Biochemist: The starting design is a 92-residue minibinder against an Imm50 family immunity protein.

Target: MAWASLLHNSEGISAVYGGDVPDLRDVQVHEVALLRDGPTLKIRLDLPGYPEAPPRKWALQGFNTVQVEFSFGALREVLVEGFSVEVRADISVGEEDGRVKLGVSAEGVRIEAVAETFYLSKISAYTDGPSSAL

Starting binder: RILDEVTVKPGPNVIVTATYYEEGGEEFVRVVIKDGSKTTTRTVKVPPEDDQKLFVNYRKLEGNRLLVLASLLGDEELSVVAAIIVPLDKNN

In silico complex, binder last:
């Protein structure tokens, strides 16, 4: 998957995954935000795979899920059709004529954006699901 | 007190210095972008945390503009603390 090679800052992804970066298919999207500063589209989501050799502190904490926030800045175009309490999406990031194109496709949700910048604004980990009782 | 500092040179007359520092119990990142005689400065207060490393990334954009990203990487997470786009002088 080439999305990581399009990042303007690769240190965070490289520190976690090295060269084995998961694709962005069937990912849980937690937040999409439009900000005047930039203007910027931010998208926060869980990556579909946890690294085999996680950072030491993540391993010690028992984390099982990596969450990222991407920023698409200096927005040129944005379209948002639909949104819901559950968004499980295929996400595409491509480059055309020096601009970055975002596509998000889920049931009842379509998001498209064209931006001049694409960067990782946050990467962290947490524990999702049944590691606590139920 | 300076905790970390990174200098990069995106062009022949363009220098970017990011400084991660502590002052009065608070922590900050200051980004200084020098383009010939023009200077752009941004200072951002950041949550205090031990053992963070400062990174600076940059990229030239359409219209002779420069994107500068300053980020802090701690033990468990990375955050971009400043994202700045500045126009460059004609020949940088």
């Amino acid at each position: 998957m080439a999305w990581a090679s399009l990042l303007h800052n690769s240190e965070g992804i490289s520190a976690v995954y090295g060269g084995d970066v998961p694709d962005l298919r069937d990912v849980q999207v937690h937040e999409v935000a439009l900000l005047r500063d930039g203007p910027t589209l931010k998208i926060r989501l869980d990556l579909p795979g946890y690294p085999e050799a996680p950072p030491r502190k993540w391993a010690l904490q028992g984390f099982n899920t990596v969450q990222v926030e991407f920023s698409f800045g200096a927005l040129r175009e944005v379209l948002v059709e639909g949104f819901s309490v559950e968004v499980r999406a295929d996400i595409s990031v491509g480059e055309e004529d020096g601009r970055v194109k975002l596509g998000v496709s889920a049931e009842g949700v379509r998001i498209e954006a064209v931006a001049e910048t694409f960067y990782l604004s946050k990467i962290s980990a947490y524990t999702d699901g049944p590691s606590s009782a139920l | 007190r300076i905790l970390d500092e990174v200098t990069v040179k995106p062009g022949p007359n363009v220098i970017v210095t990011a400084t991660y520092y502590e002052e009065g119990g608070e922590e900050f990142v200051r980004v200084v972008i020098k383009d010939g005689s023009k200077t752009t400065t941004r200072t951002v207060k950041v949550p205090p945390e031990d053992d963070q490393k400062l990174f600076v990334n940059y990229r030239k954009l359409e219209g002779n503009r420069l994107l500068v990203l300053a980020s802090l990487l701690g033990d468990e997470e990375l955050s971009v603390v400043a994202a700045i786009i500045v126009p460059l002088d004609k020949n940088n």

How does it sit?

Structural biologist: Binder L78 and V80, on strand 7, form backbone hydrogen bonds with target I123 and S121. The acidic loop before them meets target K57, W58 and K122, while strands 5 and 6 cover target H8, N9, E11, T117 and Y119. All structures and binding effects here are computed, not measured.

Biochemist: Suppose someone swaps in L61Y. Is that an upgrade?

Structural biologist: Yes, a predicted upgrade. On strand 5, leucine touches only target T117, whereas tyrosine also reaches A74 and E116, and that broader coverage may help. This becomes the incumbent, the design that subsequent replacements build on.

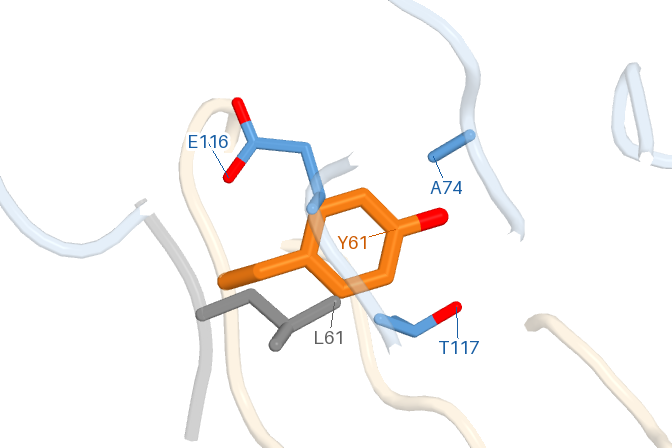
L61Y beside target A74, E116 and T117, with the old side chain gray, the new one orange and target residues blue. These views use one predicted model apiece and draw its polar contacts as dashes; the text counts only contacts that most of the models share.

Biochemist: Is the Y61R, L73V, L78K variant a poorer binder than the incumbent?

Structural biologist: Yes, far poorer in the prediction, with no reliable placement. Y61's contacts are at stake, as are L73's with target A15 and L78's with E11 and G12, but no replacement can be singled out.

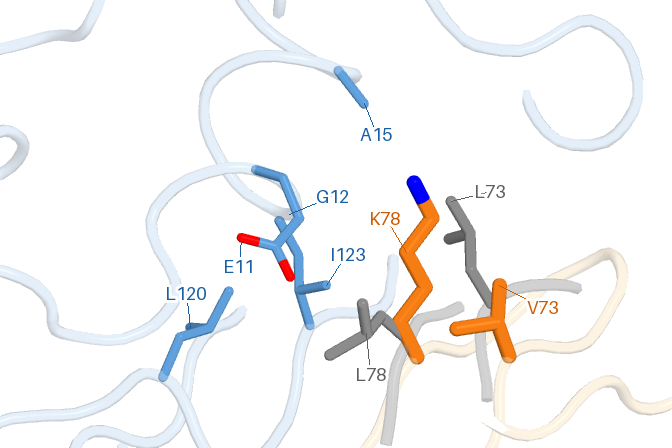
L78K and L73V with target E11, G12, A15, L120 and I123.

Biochemist: Do N64G, E76D and V80F undermine the incumbent?

Structural biologist: Yes, predicted binding suffers badly. Loop position 64 stays off the target, and the shorter D76 loses the hydrogen bond to target Q61. F80, perhaps too bulky, gives up valine's packing against target Y119 and backbone pairing with S121.

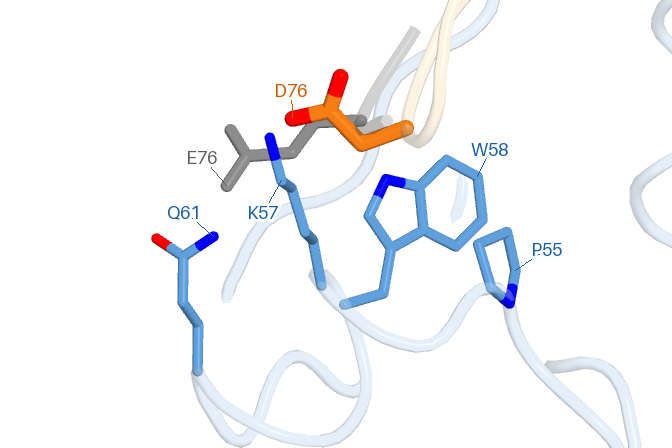
E76D with target P55, K57, W58 and Q61.

Biochemist: Can I order S79K without worrying about losing binding?

Structural biologist: Yes, binding is expected to hold steady. On strand 7, either side chain only grazes target S121 and K122. The incumbent keeps serine.

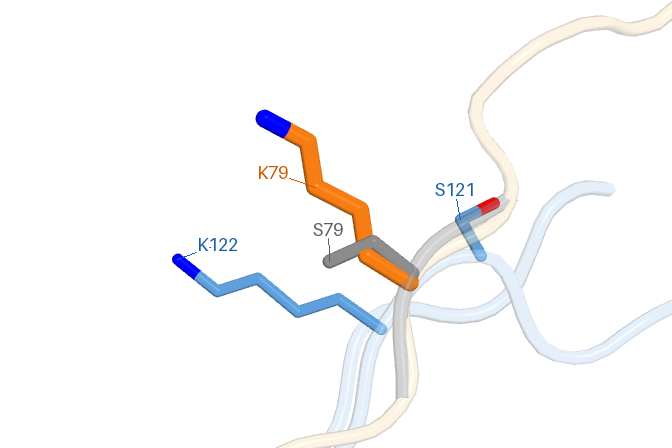
S79K with target S121 and K122.

Biochemist: Would F55N, Y61V and E76N count as affinity maturation?

Structural biologist: No, predicted affinity erodes sharply. N55 trades aromatic packing on target E11 for a hydrogen bond, and V61 merely brushes the surface. N76 keeps target W58 and gains F63, but loses K57 and Q61.

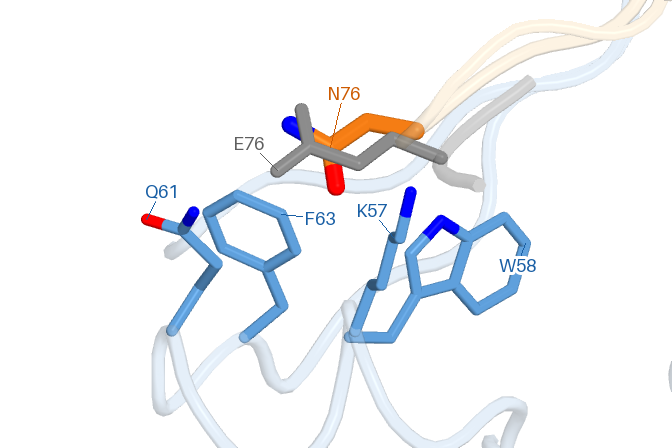
E76N with target K57, W58, Q61 and F63.

Biochemist: Tighter or looser after R59T, E62R and L69H?

Structural biologist: Much looser, as modelled, and the new contacts are too uncertain to describe. Binder E62 pairs with target R76 and R99, so arginine might be repelled there. However, this step also replaces R59, which lies against target H8, and L69, against N9 and Y119.

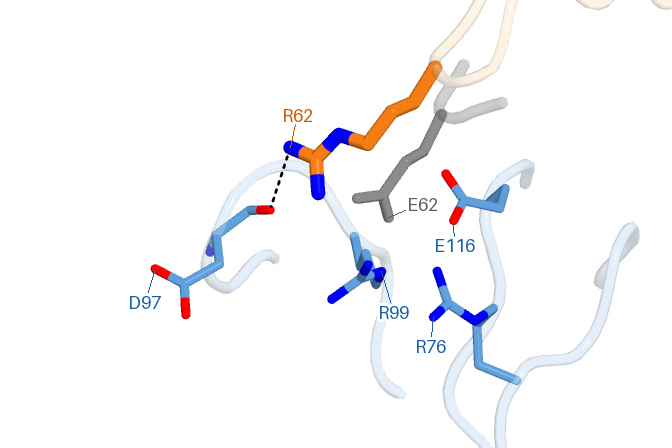
E62R with target R76, D97, R99 and E116.

Biochemist: Would Y61Q, E77K and V80Q be an upgrade?

Structural biologist: No, a large predicted downgrade. Q61 retains only target T117, and reversing the charge at loop position 77 removes the salt bridge to target K122. Q80 preserves valine's contacts, though a polar group may be less comfortable there.

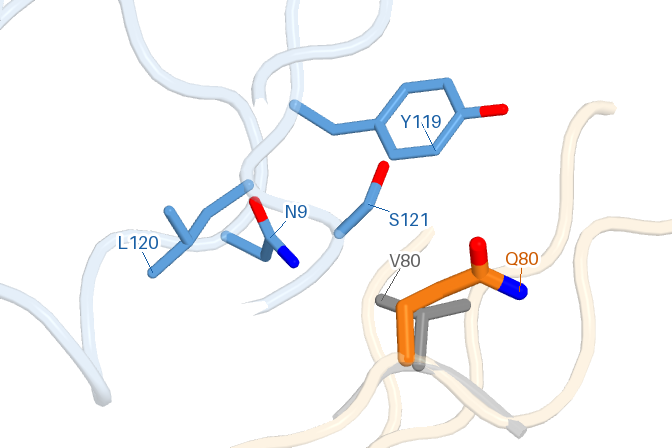
V80Q with target N9, Y119, L120 and S121.

Biochemist: Is the D4E, Y61L, G63D variant a poorer binder?

Structural biologist: No, it is computed to be equivalent, so the incumbent stays. Position 4, on strand 1, makes no lasting contact. L61 holds target E116 and T117 but loses A74, while D63, in a loop, just skims target R76.

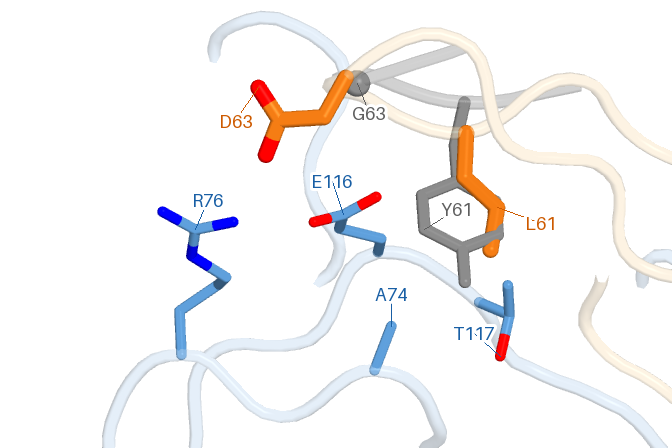
Y61L and G63D with target A74, R76, E116 and T117.

Biochemist: Do L67A, L73Y and V80A undermine what the incumbent does well?

Structural biologist: Yes, modelled binding weakens, and the binder shifts. Y73, on strand 6, meets target E11 and G12 instead of A15. Both alanines lose contact with target Y119, and A80 also loses the backbone bond to S121, suggesting they are too small to seat these strands.

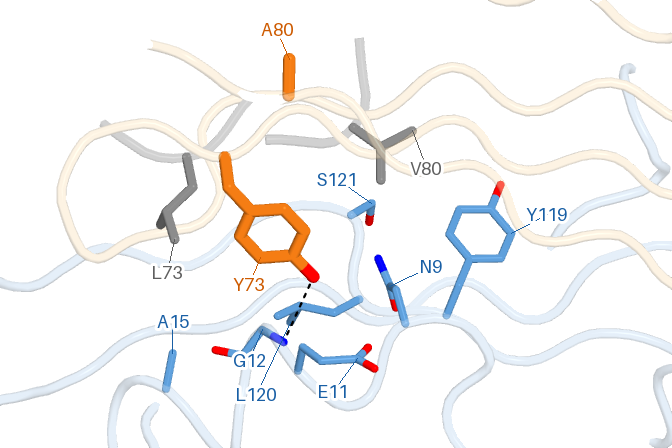
L73Y and V80A with target N9, E11, G12, A15, Y119, L120 and S121.

Biochemist: Can I safely order F55H?

Structural biologist: No, binding is predicted to drop steeply. Phenylalanine on strand 5 rests against E11 in a target helix, which histidine hardly reaches. This lone replacement suggests that a larger, nonpolar ring matters here.

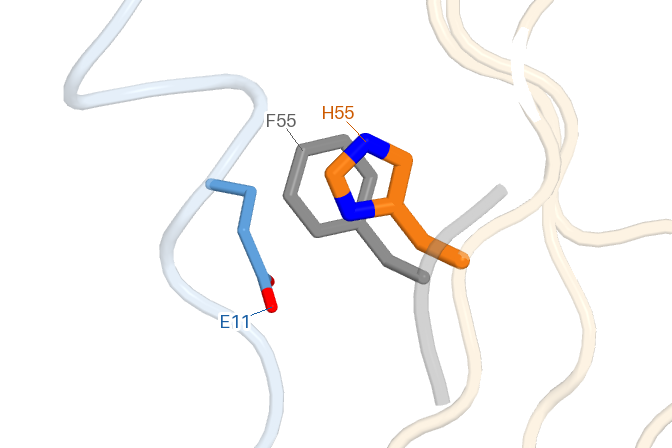
F55H with target E11.

Biochemist: Would N57Y, E76M and V80H mature affinity?

Structural biologist: No, computed affinity falls a long way. Y57 keeps the hydrogen bond to target E11 but loses the one to H8's backbone. M76 retains only target K57, dropping W58 and Q61, and H80 no longer pairs with target S121.

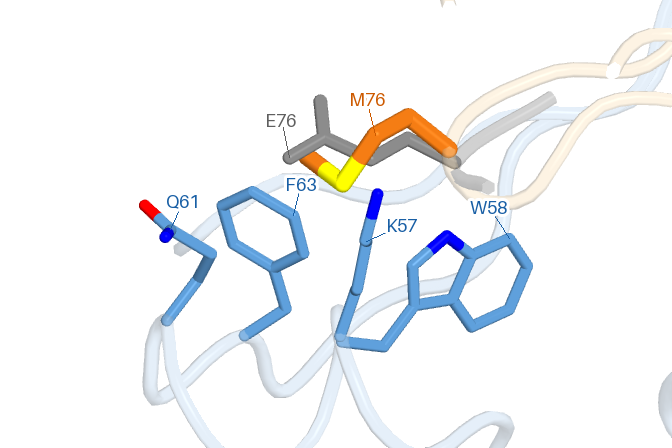
E76M with target K57, W58, Q61 and F63.

Biochemist: Tighter or looser with R59L, E77Y and V80W?

Structural biologist: Far looser, by prediction, with the binder repositioned. L59 and W80 lose steady contact with the target. Y77 lies against target P55 and K57, giving up glutamate's salt bridge to K122.

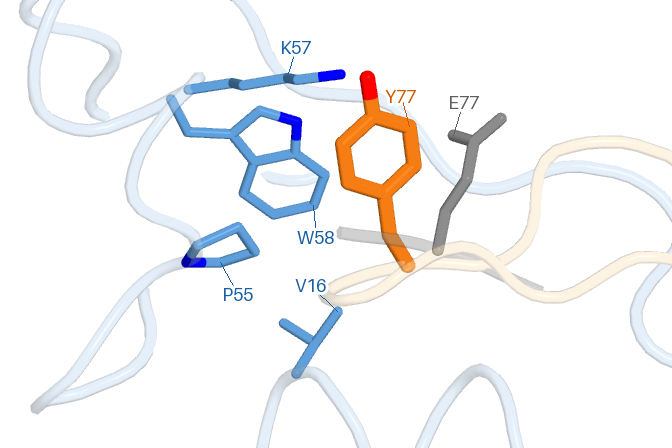
E77Y with target V16, P55, K57 and W58, the old binder laid onto the new pose.

Biochemist: Suppose D75E goes in. An upgrade?

Structural biologist: No, more of a wash in the prediction. The longer loop acid keeps the salt bridge to target K57 and adds one to R56, but such pairs often yield little when water competes. D75 stays.

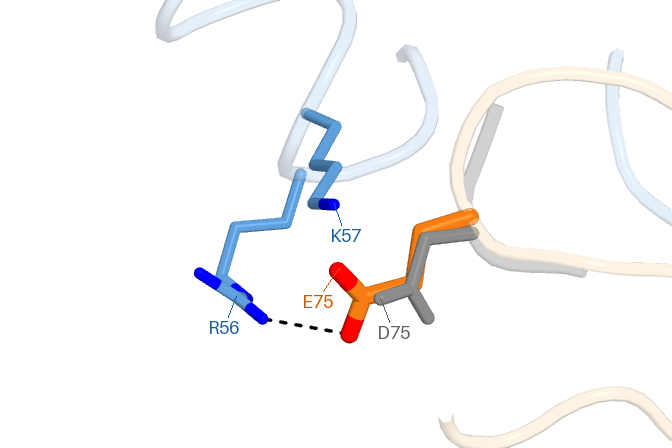
D75E with target R56 and K57.

Biochemist: Is the Y61I, E77H, S79H variant a poorer binder?

Structural biologist: Yes, it is modelled as poorer. I61 touches only target E116, and H77 keeps target S124 but loses the K122 salt bridge. H79 now leans on that lysine, apparently without making up the difference.

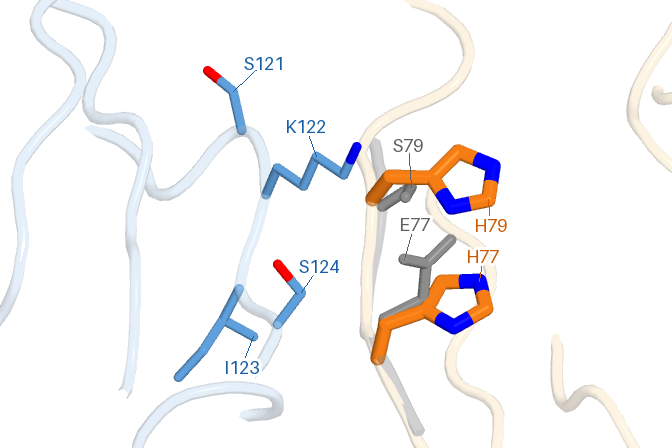
E77H and S79H with target S121, K122, I123 and S124.

Biochemist: Does R59E undermine the incumbent?

Structural biologist: Yes, severely, according to the prediction. Glutamate on strand 5 still contacts target H8 but loses arginine's hydrogen bond to the G98 backbone. It also brings negative charge toward target E95 and E116, which plausibly repel it.

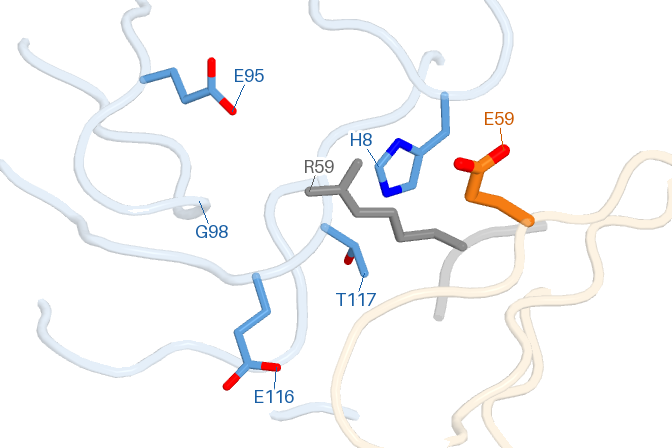
R59E with target H8, E95, G98, E116 and T117.

Biochemist: Can I order L67N without losing binding?

Structural biologist: No, a large drop is expected. Leucine on strand 6 spans target T117 and Y119, while asparagine reaches only T117. Covering a polar amide without giving it a hydrogen-bond partner is probably costly too.

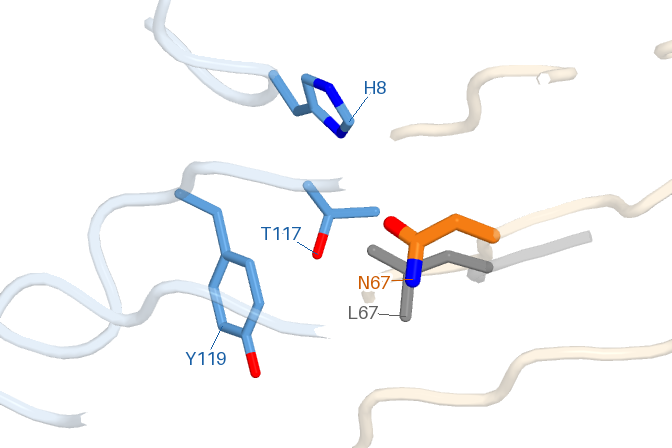
L67N with target H8, T117 and Y119.

Biochemist: Would Y61L, G63D and L78Y be an affinity-maturing step?

Structural biologist: Yes, predicted affinity improves, and this becomes the incumbent. Y78 keeps leucine's contacts with target E11 and G12 and its backbone bond to I123, adding packing against L120 and I123 and a hydrogen bond to N9. D63 forms a salt bridge with target R76 where glycine offers nothing, and L61 gives up target A74.

Since Y61L and G63D are neutral alongside D4E, Y78 is the likeliest source of the gain, though it is never tried alone. Its ring and hydroxyl seem to suit a site that is both nonpolar and polar.

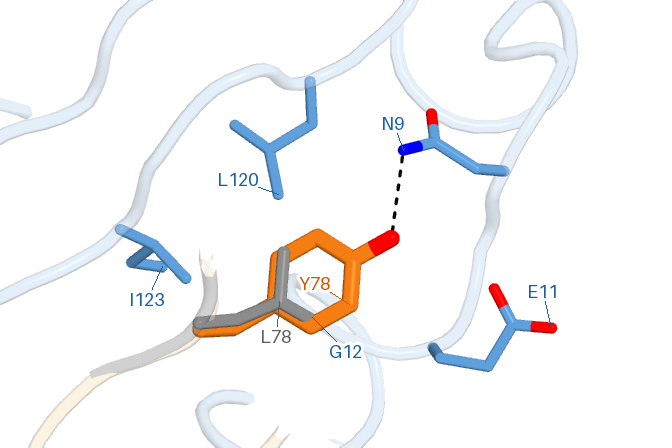
L78Y with target N9, E11, G12, L120 and I123.

Biochemist: Tighter or looser with D75E on this incumbent?

Structural biologist: Neither, really, as computed. Both acids lie against target K57 and pair with its charge, so the extra length appears to add nothing. D75 is kept.

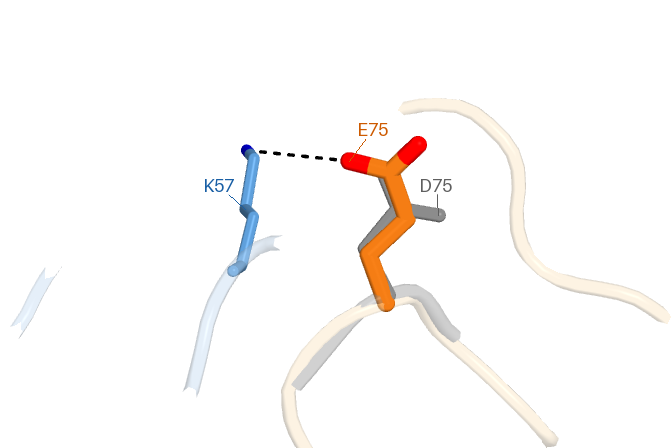
D75E with target K57.

Biochemist: Which design comes out best overall?

Structural biologist: The one carrying G63D and L78Y, with position 61 back at its original leucine. Its predicted binding is far better than the start's, and its interface is confidently modelled.

Final binder: RILDEVTVKPGPNVIVTATYYEEGGEEFVRVVIKDGSKTTTRTVKVPPEDDQKLFVNYRKLEDNRLLVLASLLGDEEYSVVAAIIVPLDKNN

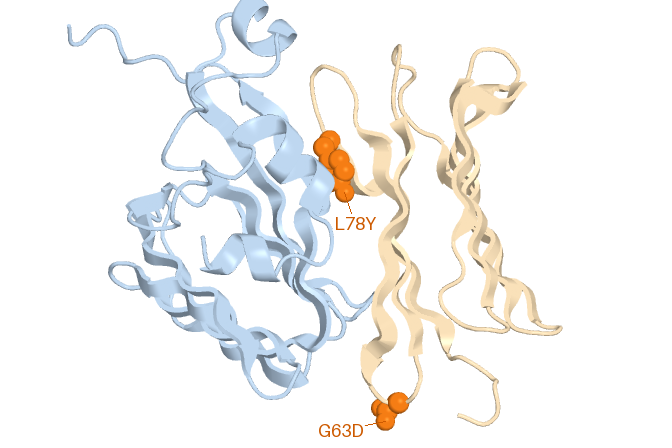
The final complex, with the target pale blue, the binder pale orange and side chains that differ from the start as orange spheres.

Biochemist: So what does this target want from a binder?

Structural biologist: The predictions favor a strand paired with target S121 and I123, carrying tyrosine at 78 and compact valine at 80. Large rings or alanine at 80 accompany loss of that pairing, though always alongside other replacements. They also favor nonpolar packing from F55 on target E11 and from L67 on target T117, with leucine or tyrosine at 61.

Around that core, they favor R59 beside target H8 and acids facing the target's basic residues: 62 and 63 toward R76, 75 toward K57, and 77 toward K122. Either acid serves at 75, and 79 tolerates lysine. The clearest things to avoid, each predicted to be very costly on its own, are histidine at 55, glutamate at 59 and asparagine at 67.